Reshaping a minibinder against an ArsR family regulator

The surface this binder covers is mostly helical, running from small polar residues past a histidine and a hydrophobic patch to a cluster of lysines and arginines that extends onto neighbouring strands. It belongs to a DNA-binding transcriptional regulator of the ArsR family from Breznakia.

Target sequence: MENRKADECQHTQFQRVDELDAVEAEELAIFFKMYADATRLKILHVLFKGEMCVQCIADELEMSQSAISHQLAILKRNRIIKSRRDKKNMFYSLDDRHIELIFNAAYEHMKE

Starting minibinder, 93 residues long: SREKARELEEFFRQNGIDMDIEIEEDEEGNTTYTVTITGESEEQLKRVYQALLAKANLEPEDYFDIEDFEFFLMGAIRDFDPGADVDVDTIIQ

Co-folded model of the target and the binder:
């Protein structure tokens, strides 16, 4: 049989993953679990506009600063967001453009 | 408030950690919390952090970072005293 995978993926904007071993599948599952939480999704959405501090994120979402700080720590540990310290303040932003792209792709699919 | 700060100190003491919260109010009514936490190890601090998360019904976390812990505490204090200036310093001896 002829390999037709490249021809069949004309709508794909990313390089196709040819092989996915068990360790990689588990790591990828952990990555997607970060998106599988409504509060974390709201935080990511707020960060589309750019870098924000804990207080501003908490105010925007009408949530406690401790709850937001906790979620930010989880997202940072999993490399979904990154932080920059400025004196007594910590500022957070999306780790790279892939975080927003994945969010938007999932949202577009859900709205179809 | 002083009552909430004392409750937090007692929680840490019950978990084997010395926490000192000094509260100052200036002439304009601005409040500053100066928090000093003295622990014996990061593992000890991690255990009290996990206890705090459980008490607050927040998602459990097995990872520990002192800076994240300090910012969590800053947020917890500002949750009961919005607008306060909070300084947290952690010492391991």
């Amino acid at each position: 049989m002829e390999n037709r995978k490249a021809d069949e993926c004309q709508h794909t904007q990313f390089q196709r993953v040819d092989e996915l071993d068990a360790v990689e599948a588990e790591e990828l599952a952990i990555f997607f679990k970060m998106y599988a939480d409504a509060t974390r999704l709201k935080i990511l959405h707020v960060l589309f506009k750019g870098e924000m501090c804990v207080q501003c994120i908490a105010d925007e979402l009408e949530m406690s600063q401790s709850a937001i700080s906790h979620q930010l720590a989880i997202l940072k540990r999993n490399r979904i967001i990154k932080s920059r310290r400025d004196k007594k303040n910590m500022f957070y932003s999306l780790d790279d453009r892939h975080i927003e792209l994945i969010f938007n792709a999932a949202y577009e699919h859900m709205k179809e | 408030s002083r009552e909430k700060a004392r409750e937090l100190e007692e929680f840490f003491r019950q978990n084997g950690i010395d926490m000192d919260i000094e509260i100052e109010e200036d002439e304009e009514g601005n409040t500053t919390y100066t928090v000093t936490i003295t622990g014996e190890s990061e593992e000890q601090l991690k255990r009290v952090y996990q206890a705090l998360l459980a008490k607050a019904n927040l998602e459990p976390e097995d990872y520990f970072d002192i800076e994240d812990f300090e910012f969590f505490l800053m947020g917890a204090i500002r949750d009961f005293d919005p607008g306060a200036d909070v300084d947290v310093d952690t010492i391991i001896q």

All structures and binding outcomes here are computed predictions, and none comes from an assay. A script picks substitutions in the binder, and each variant is built on and compared with the working design, meaning the best one so far.

1. What happens with Glu67 to Arg and Asp79 to Asn, both in the binder's third helix? Glu67 forms a salt bridge with target Arg85, while Asp79 hydrogen-bonds to target Gln65 and Ser66. Predicted affinity is far lower. The model finds no reliable placement for the binder. Losing both acids is a plausible cause, but their effects cannot be separated here.

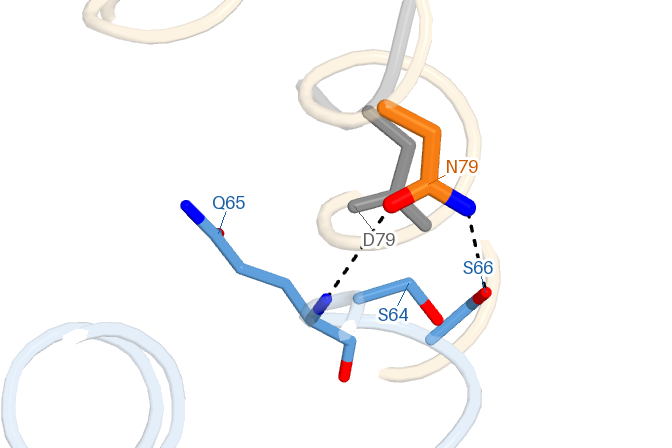
Binder Asp79 to Asn beside target Ser64, Gln65 and Ser66, with the old side chain gray, the new one orange and target residues blue. Here and below, any dashes link polar atoms that lie close in one sampled model; a bond that most other predictions lack is treated as absent in the text.

2. How does Leu53 to Arg fare in the second helix, where the leucine rests against target His70? The variant underperforms in silico. Arginine still reaches His70, but binder Tyr49 loses its hydrogen bond to that histidine, so the longer, charged side chain may disturb the local fit.

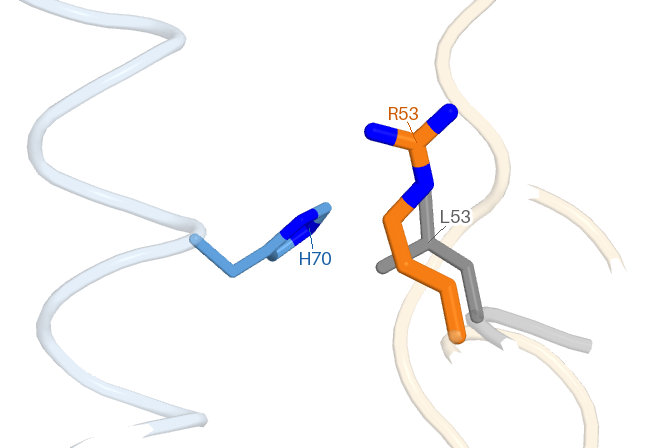
Binder Leu53 to Arg beside target His70.

3. What does Glu59 to Leu do? This loop glutamate pairs with target Arg40, lies near the like-charged target Asp37 and hydrogen-bonds through its backbone to target His70. The substitution is expected to reduce affinity. The backbone bond survives, but the salt bridge goes, as do links from binder Tyr49 to target His70 and binder Asp87 to target Lys88. The cost may be spread across these losses.

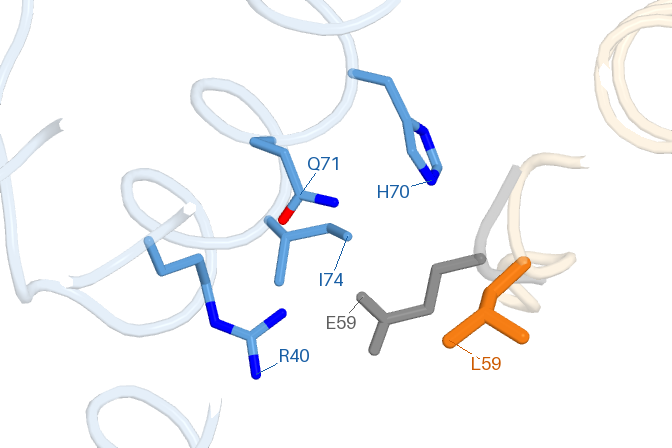
Binder Glu59 to Leu with target Arg40, His70, Gln71 and Ile74.

4. What comes of Phe71 to Tyr with Phe72 to Ile? In the third helix, Phe71 lies against target Arg85, Lys88, Asn89 and Met90, and Phe72 against target Ser66 and His70. This is a much poorer predicted binder. Tyr71 keeps the same partners, while Ile72 touches target Ser69 and His70. A beta-branched residue may fit this helix badly, though the tyrosine could also be responsible.

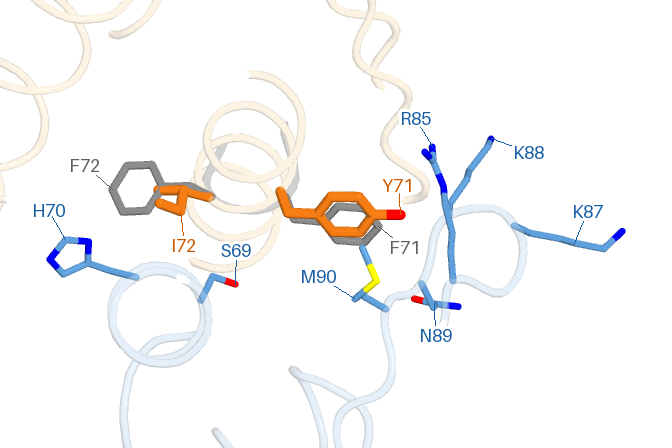
Binder Phe71 to Tyr and Phe72 to Ile with target Ser69, His70, Arg85 and Met90.

5. What about Phe72 to Leu alone, replacing the ring that meets target Ser66 and His70? By the model, this variant is less likely to bind. Leucine keeps the Ser66 contact but loses His70, and a new hydrogen bond from binder Glu59 to target Gln71 does not compensate. A flat ring probably suits the histidine better.

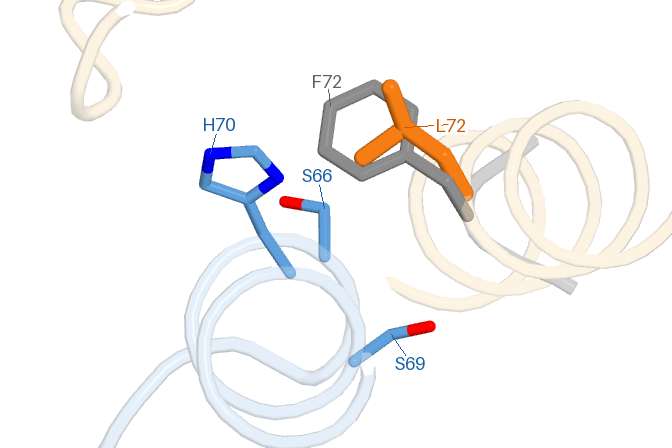
Binder Phe72 to Leu with target Ser66, Ser69 and His70.

6. How do Phe72 to Trp and Ala76 to Lys act together? Phe72 contacts target Ser66 and His70, and Ala76, a helical turn away, only grazes that serine. Predicted affinity drops sharply. Tryptophan keeps both partners and hydrogen-bonds to the Ser66 backbone, and the lysine also meets Ser66. These contacts do not explain the drop.

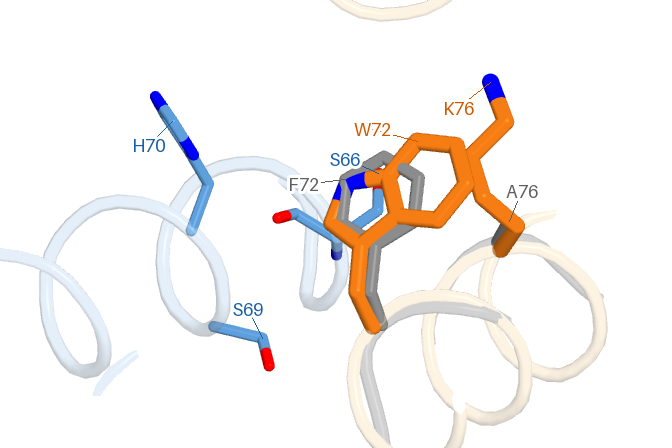
Binder Phe72 to Trp and Ala76 to Lys with target Ser66, Ser69 and His70.

7. What follows from Glu67 to Lys, where the glutamate pairs with target Arg85 and touches target Met90? The result is a poorer predicted binder. Lysine makes no lasting target contact, and binder Phe71 loses touch with target Lys88 and Asn89. This basic part of the target probably favors a negative partner.

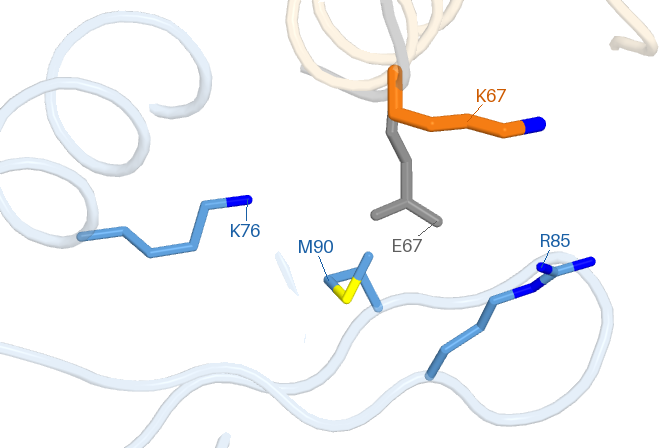
Binder Glu67 to Lys with target Lys76, Arg85 and Met90.

8. What is the effect of Phe71 to Trp with Asp79 to Ile? Phe71 covers the target patch around Arg85 and Met90, and Asp79 hydrogen-bonds to target Gln65 and Ser66. The variant underperforms badly in silico. No dependable bound structure emerges. Isoleucine cannot make the aspartate's side-chain hydrogen bonds and tryptophan adds bulk, so either could contribute.

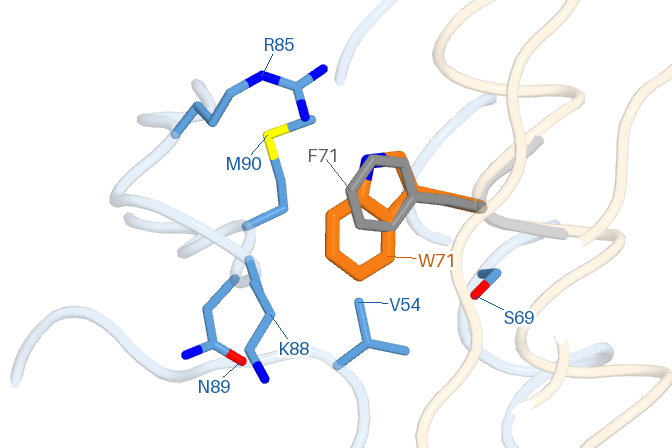
Binder Phe71 to Trp with target Val54, Arg85, Lys88 and Met90.

9. Where do Glu67 to Asp and Phe72 to Pro lead? Glu67 pairs with target Arg85, and Phe72 sits against target Ser66 and His70. Binding becomes far less likely, by the model. The binder cannot be placed with confidence. Proline tends to break helices and may do so here, although the shorter acid may also matter.

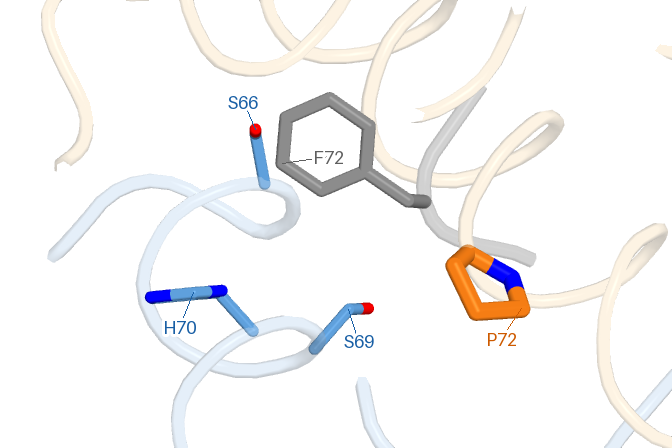
Binder Phe72 to Pro with target Ser66, Ser69 and His70.

10. What does Phe72 to Tyr change, adding a hydroxyl to the ring beside target Ser66 and His70? Predicted affinity is about the same, so phenylalanine stays. Tyrosine holds both contacts, though binder Tyr49 loses its hydrogen bond to His70. Set beside the leucine result, this suggests that a six-membered aromatic ring suits the site.

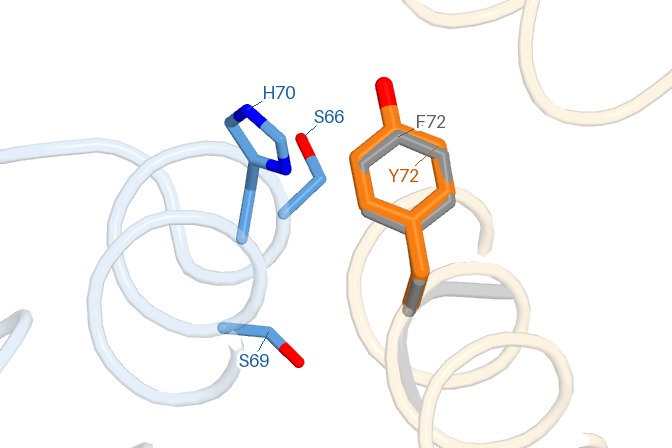
Binder Phe72 to Tyr with target Ser66, Ser69 and His70.

11. How does Tyr63 to Phe fare alongside Phe71 to Met? Tyr63, in the loop, leans on target Arg77, while Phe71 touches target Arg85, Lys88, Asn89 and Met90. The variant outperforms in silico and becomes the working design. Phe63 keeps Arg77, Met71 narrows its contacts to Met90, and binder Phe72 gains a backbone hydrogen bond to target Ser69. Flexible methionine may let the helix settle better, but neither substitution is tested alone.

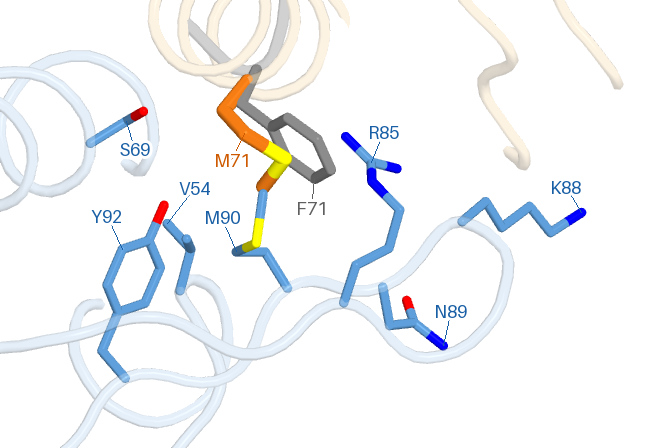
Binder Phe71 to Met with target Val54, Ser69, Arg85 and Met90.

12. What happens with Met74 to Gln, at a third-helix position that only brushes target Lys88? Predicted affinity is essentially unchanged, and the substitution is not kept. Glutamine is just as peripheral, which probably explains the indifference, even though binder Met71 gains a backbone hydrogen bond to target Ser69.

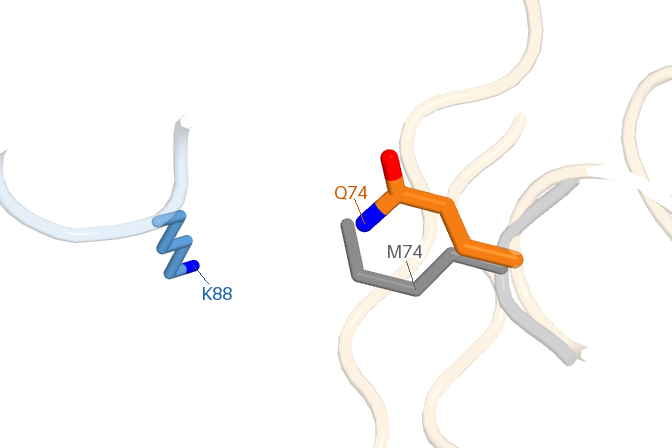
Binder Met74 to Gln beside target Lys88.

13. What do Glu59 to Pro and Arg78 to Asn do together? Glu59 now engages target Arg40, His70 and Ile74, and Arg78 in the third helix lies along target Gln65. The pair is expected to reduce affinity. Proline keeps the backbone bond to His70 and rests against it, and Asn78 still meets Gln65. The Arg40 salt bridge disappears, as does one from binder Glu61 to target Arg77. Those losses or the shorter side chain at 78 could be responsible.

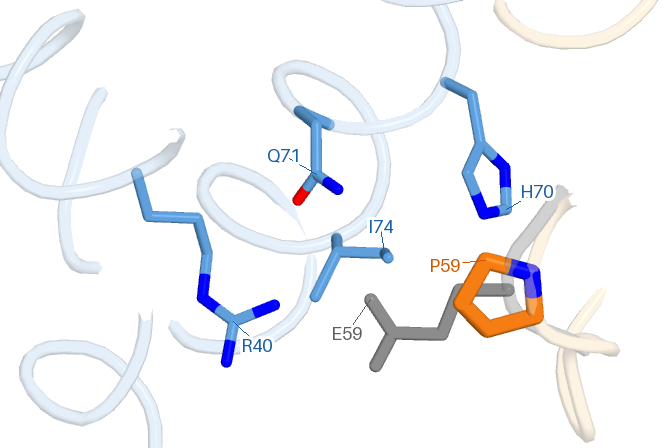
Binder Glu59 to Pro with target Arg40, His70, Gln71 and Ile74.

14. What comes of Phe63 to Arg with Asp68 to Asn? Phe63 contacts target Arg77, while Asp68 in the third helix touches target Ala73 and pairs with target Lys76. Predicted affinity is much lower. Arg63 puts positive charge beside Arg77, and Asn68 keeps Ala73 but loses the salt bridge, although binder Glu67 picks up Lys76. Both substitutions make the binder more positive, which probably suits this basic patch poorly.

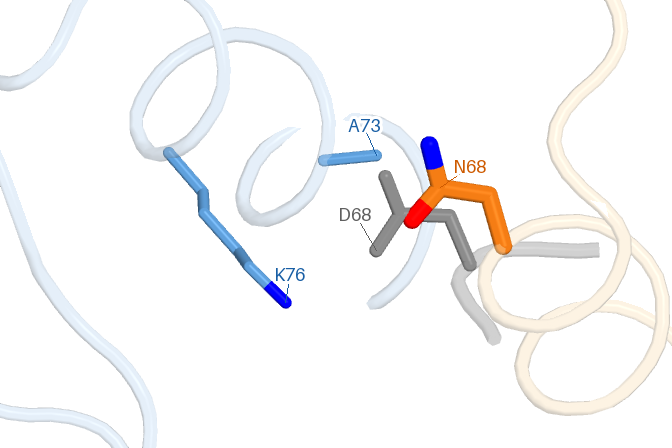
Binder Asp68 to Asn with target Ala73 and Lys76.

15. How about Glu70 to Lys with Arg78 to Gln? In the third helix, Glu70 skims target Arg85 and Arg78 rests on target Gln65. This variant is a poorer predicted binder. Lys70 finds no stable partner, and Gln78 hardly reaches Gln65. Repulsion near Arg85, reduced packing or both may account for it.

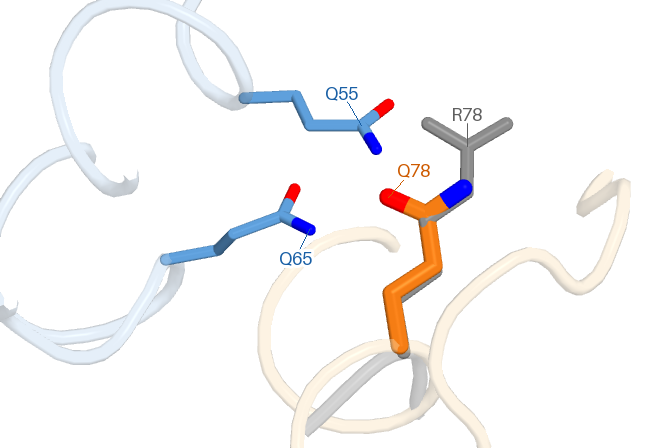
Binder Arg78 to Gln with target Gln55 and Gln65.

16. What if Glu59 to Pro comes with Gly75 to Ala? Glu59 contacts target Arg40, His70 and Ile74, while Gly75 in the third helix scarcely meets target Gln65 and Ser66. The variant performs about equally in silico and is not carried forward. Proline again holds His70, and alanine fits against Gln65 and Ser66. Binder Glu61 trades target Arg77 for His70, and binder Phe63 gains target Ala73. Alanine may offset a cost of proline, or proline may cost little.

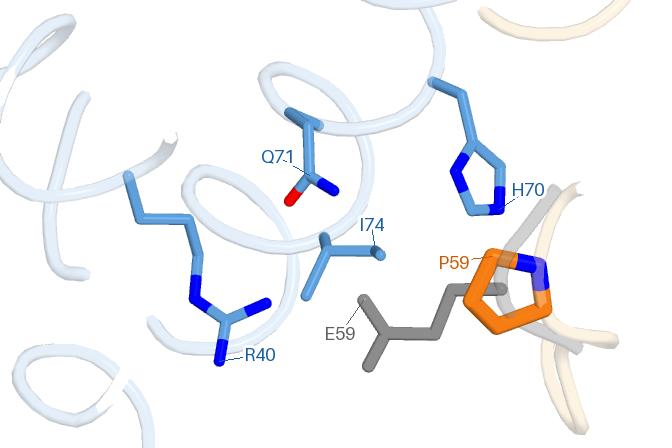
Binder Glu59 to Pro near target Arg40, His70, Gln71 and Ile74.

17. What does Glu61 to Leu do in the loop, where the glutamate forms a salt bridge with target Arg77? It is expected to enhance affinity, and it joins the working design. Leucine lies against target His70 and Ile74, and binder Phe63 gains contact with target Ala73. Covering this partly hydrophobic patch seems to be worth more than the charge pair.

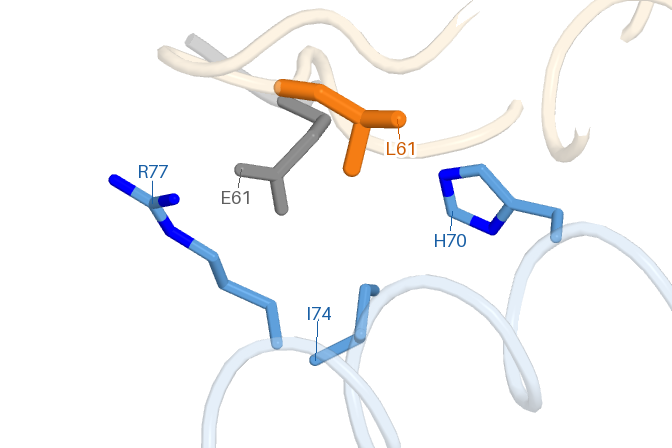
Binder Glu61 to Leu with target His70, Ile74 and Arg77.

18. How does Leu58 to Tyr fare, at a loop position touching target His70? Predicted affinity holds about level, so leucine stays. Tyrosine keeps His70 and hydrogen-bonds to target Ser66 and the backbone of target Ala67, while the backbone bond to target Ser69 shifts from binder Phe72 to Met71. The new bonds may only repay the cost of taking polar groups out of water.

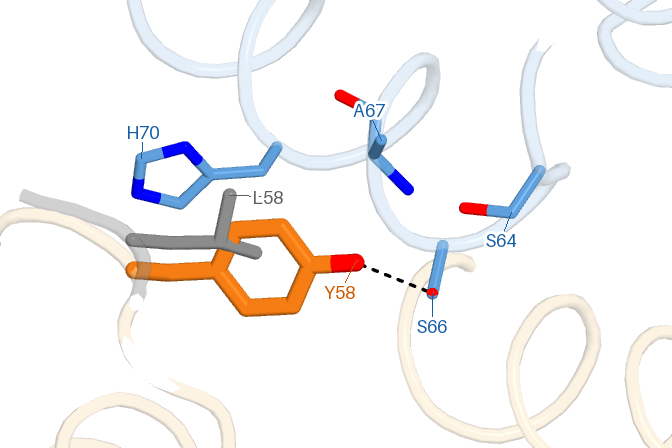
Binder Leu58 to Tyr with target Ser64, Ser66, Ala67 and His70.

19. What follows from Asp79 to Ser? The aspartate touches target Ser64 and hydrogen-bonds to the backbone of target Gln65 and Ser66, as well as the Ser66 side chain. By the model, the variant is less likely to bind. Serine makes no persistent contact, and a new hydrogen bond from binder Arg78 to target Gln65 does not make up for it. Aspartate probably caps the start of the target helix, where exposed backbone NH groups welcome a negative charge.

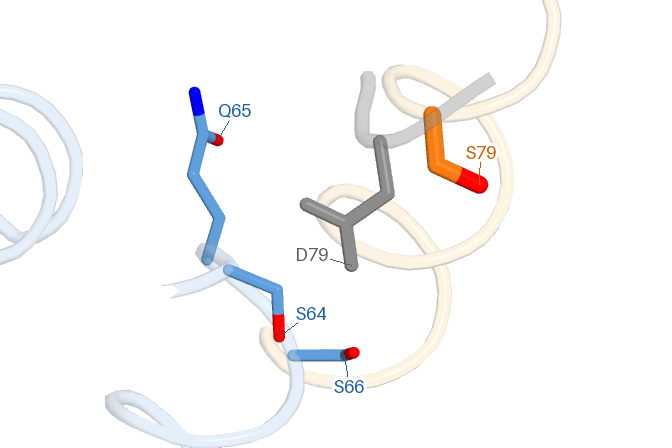
Binder Asp79 to Ser with target Ser64, Gln65 and Ser66.

The best design overall is variant 17, which carries Glu61 to Leu, Tyr63 to Phe and Phe71 to Met. It is a better predicted binder than the starting design, and its interface is modelled with confidence.

Final sequence: SREKARELEEFFRQNGIDMDIEIEEDEEGNTTYTVTITGESEEQLKRVYQALLAKANLEPLDFFDIEDFEMFLMGAIRDFDPGADVDVDTIIQ

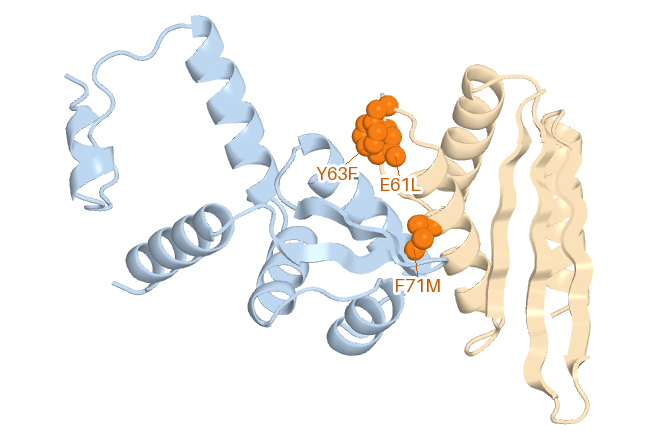
The whole final complex, with the target pale blue, the binder pale orange and side chains that differ from the start as orange spheres.

The predictions favor a binder that covers target His70, Ala73 and Ile74 with largely nonpolar side chains. Binder Leu53, Leu58, Leu61 and Phe63 do this, together with phenylalanine or tyrosine at 72. Binder Met71, favored in combination with Phe63, meets target Val54 and Met90 in the final model.

Around that center, the predictions favor acids: binder Glu67 facing target Arg85, Asp79 at the start of the target helix and probably Asp68 facing target Lys76. Glutamate is preferred to leucine at binder position 59, and Arg78 seems worth keeping, though it is only changed in pairs. The single substitutions to avoid are arginine at 53, leucine at 59 or 72, lysine at 67 and serine at 79. The paired ones also caution against proline in the third helix and extra positive charge facing the target's basic patch.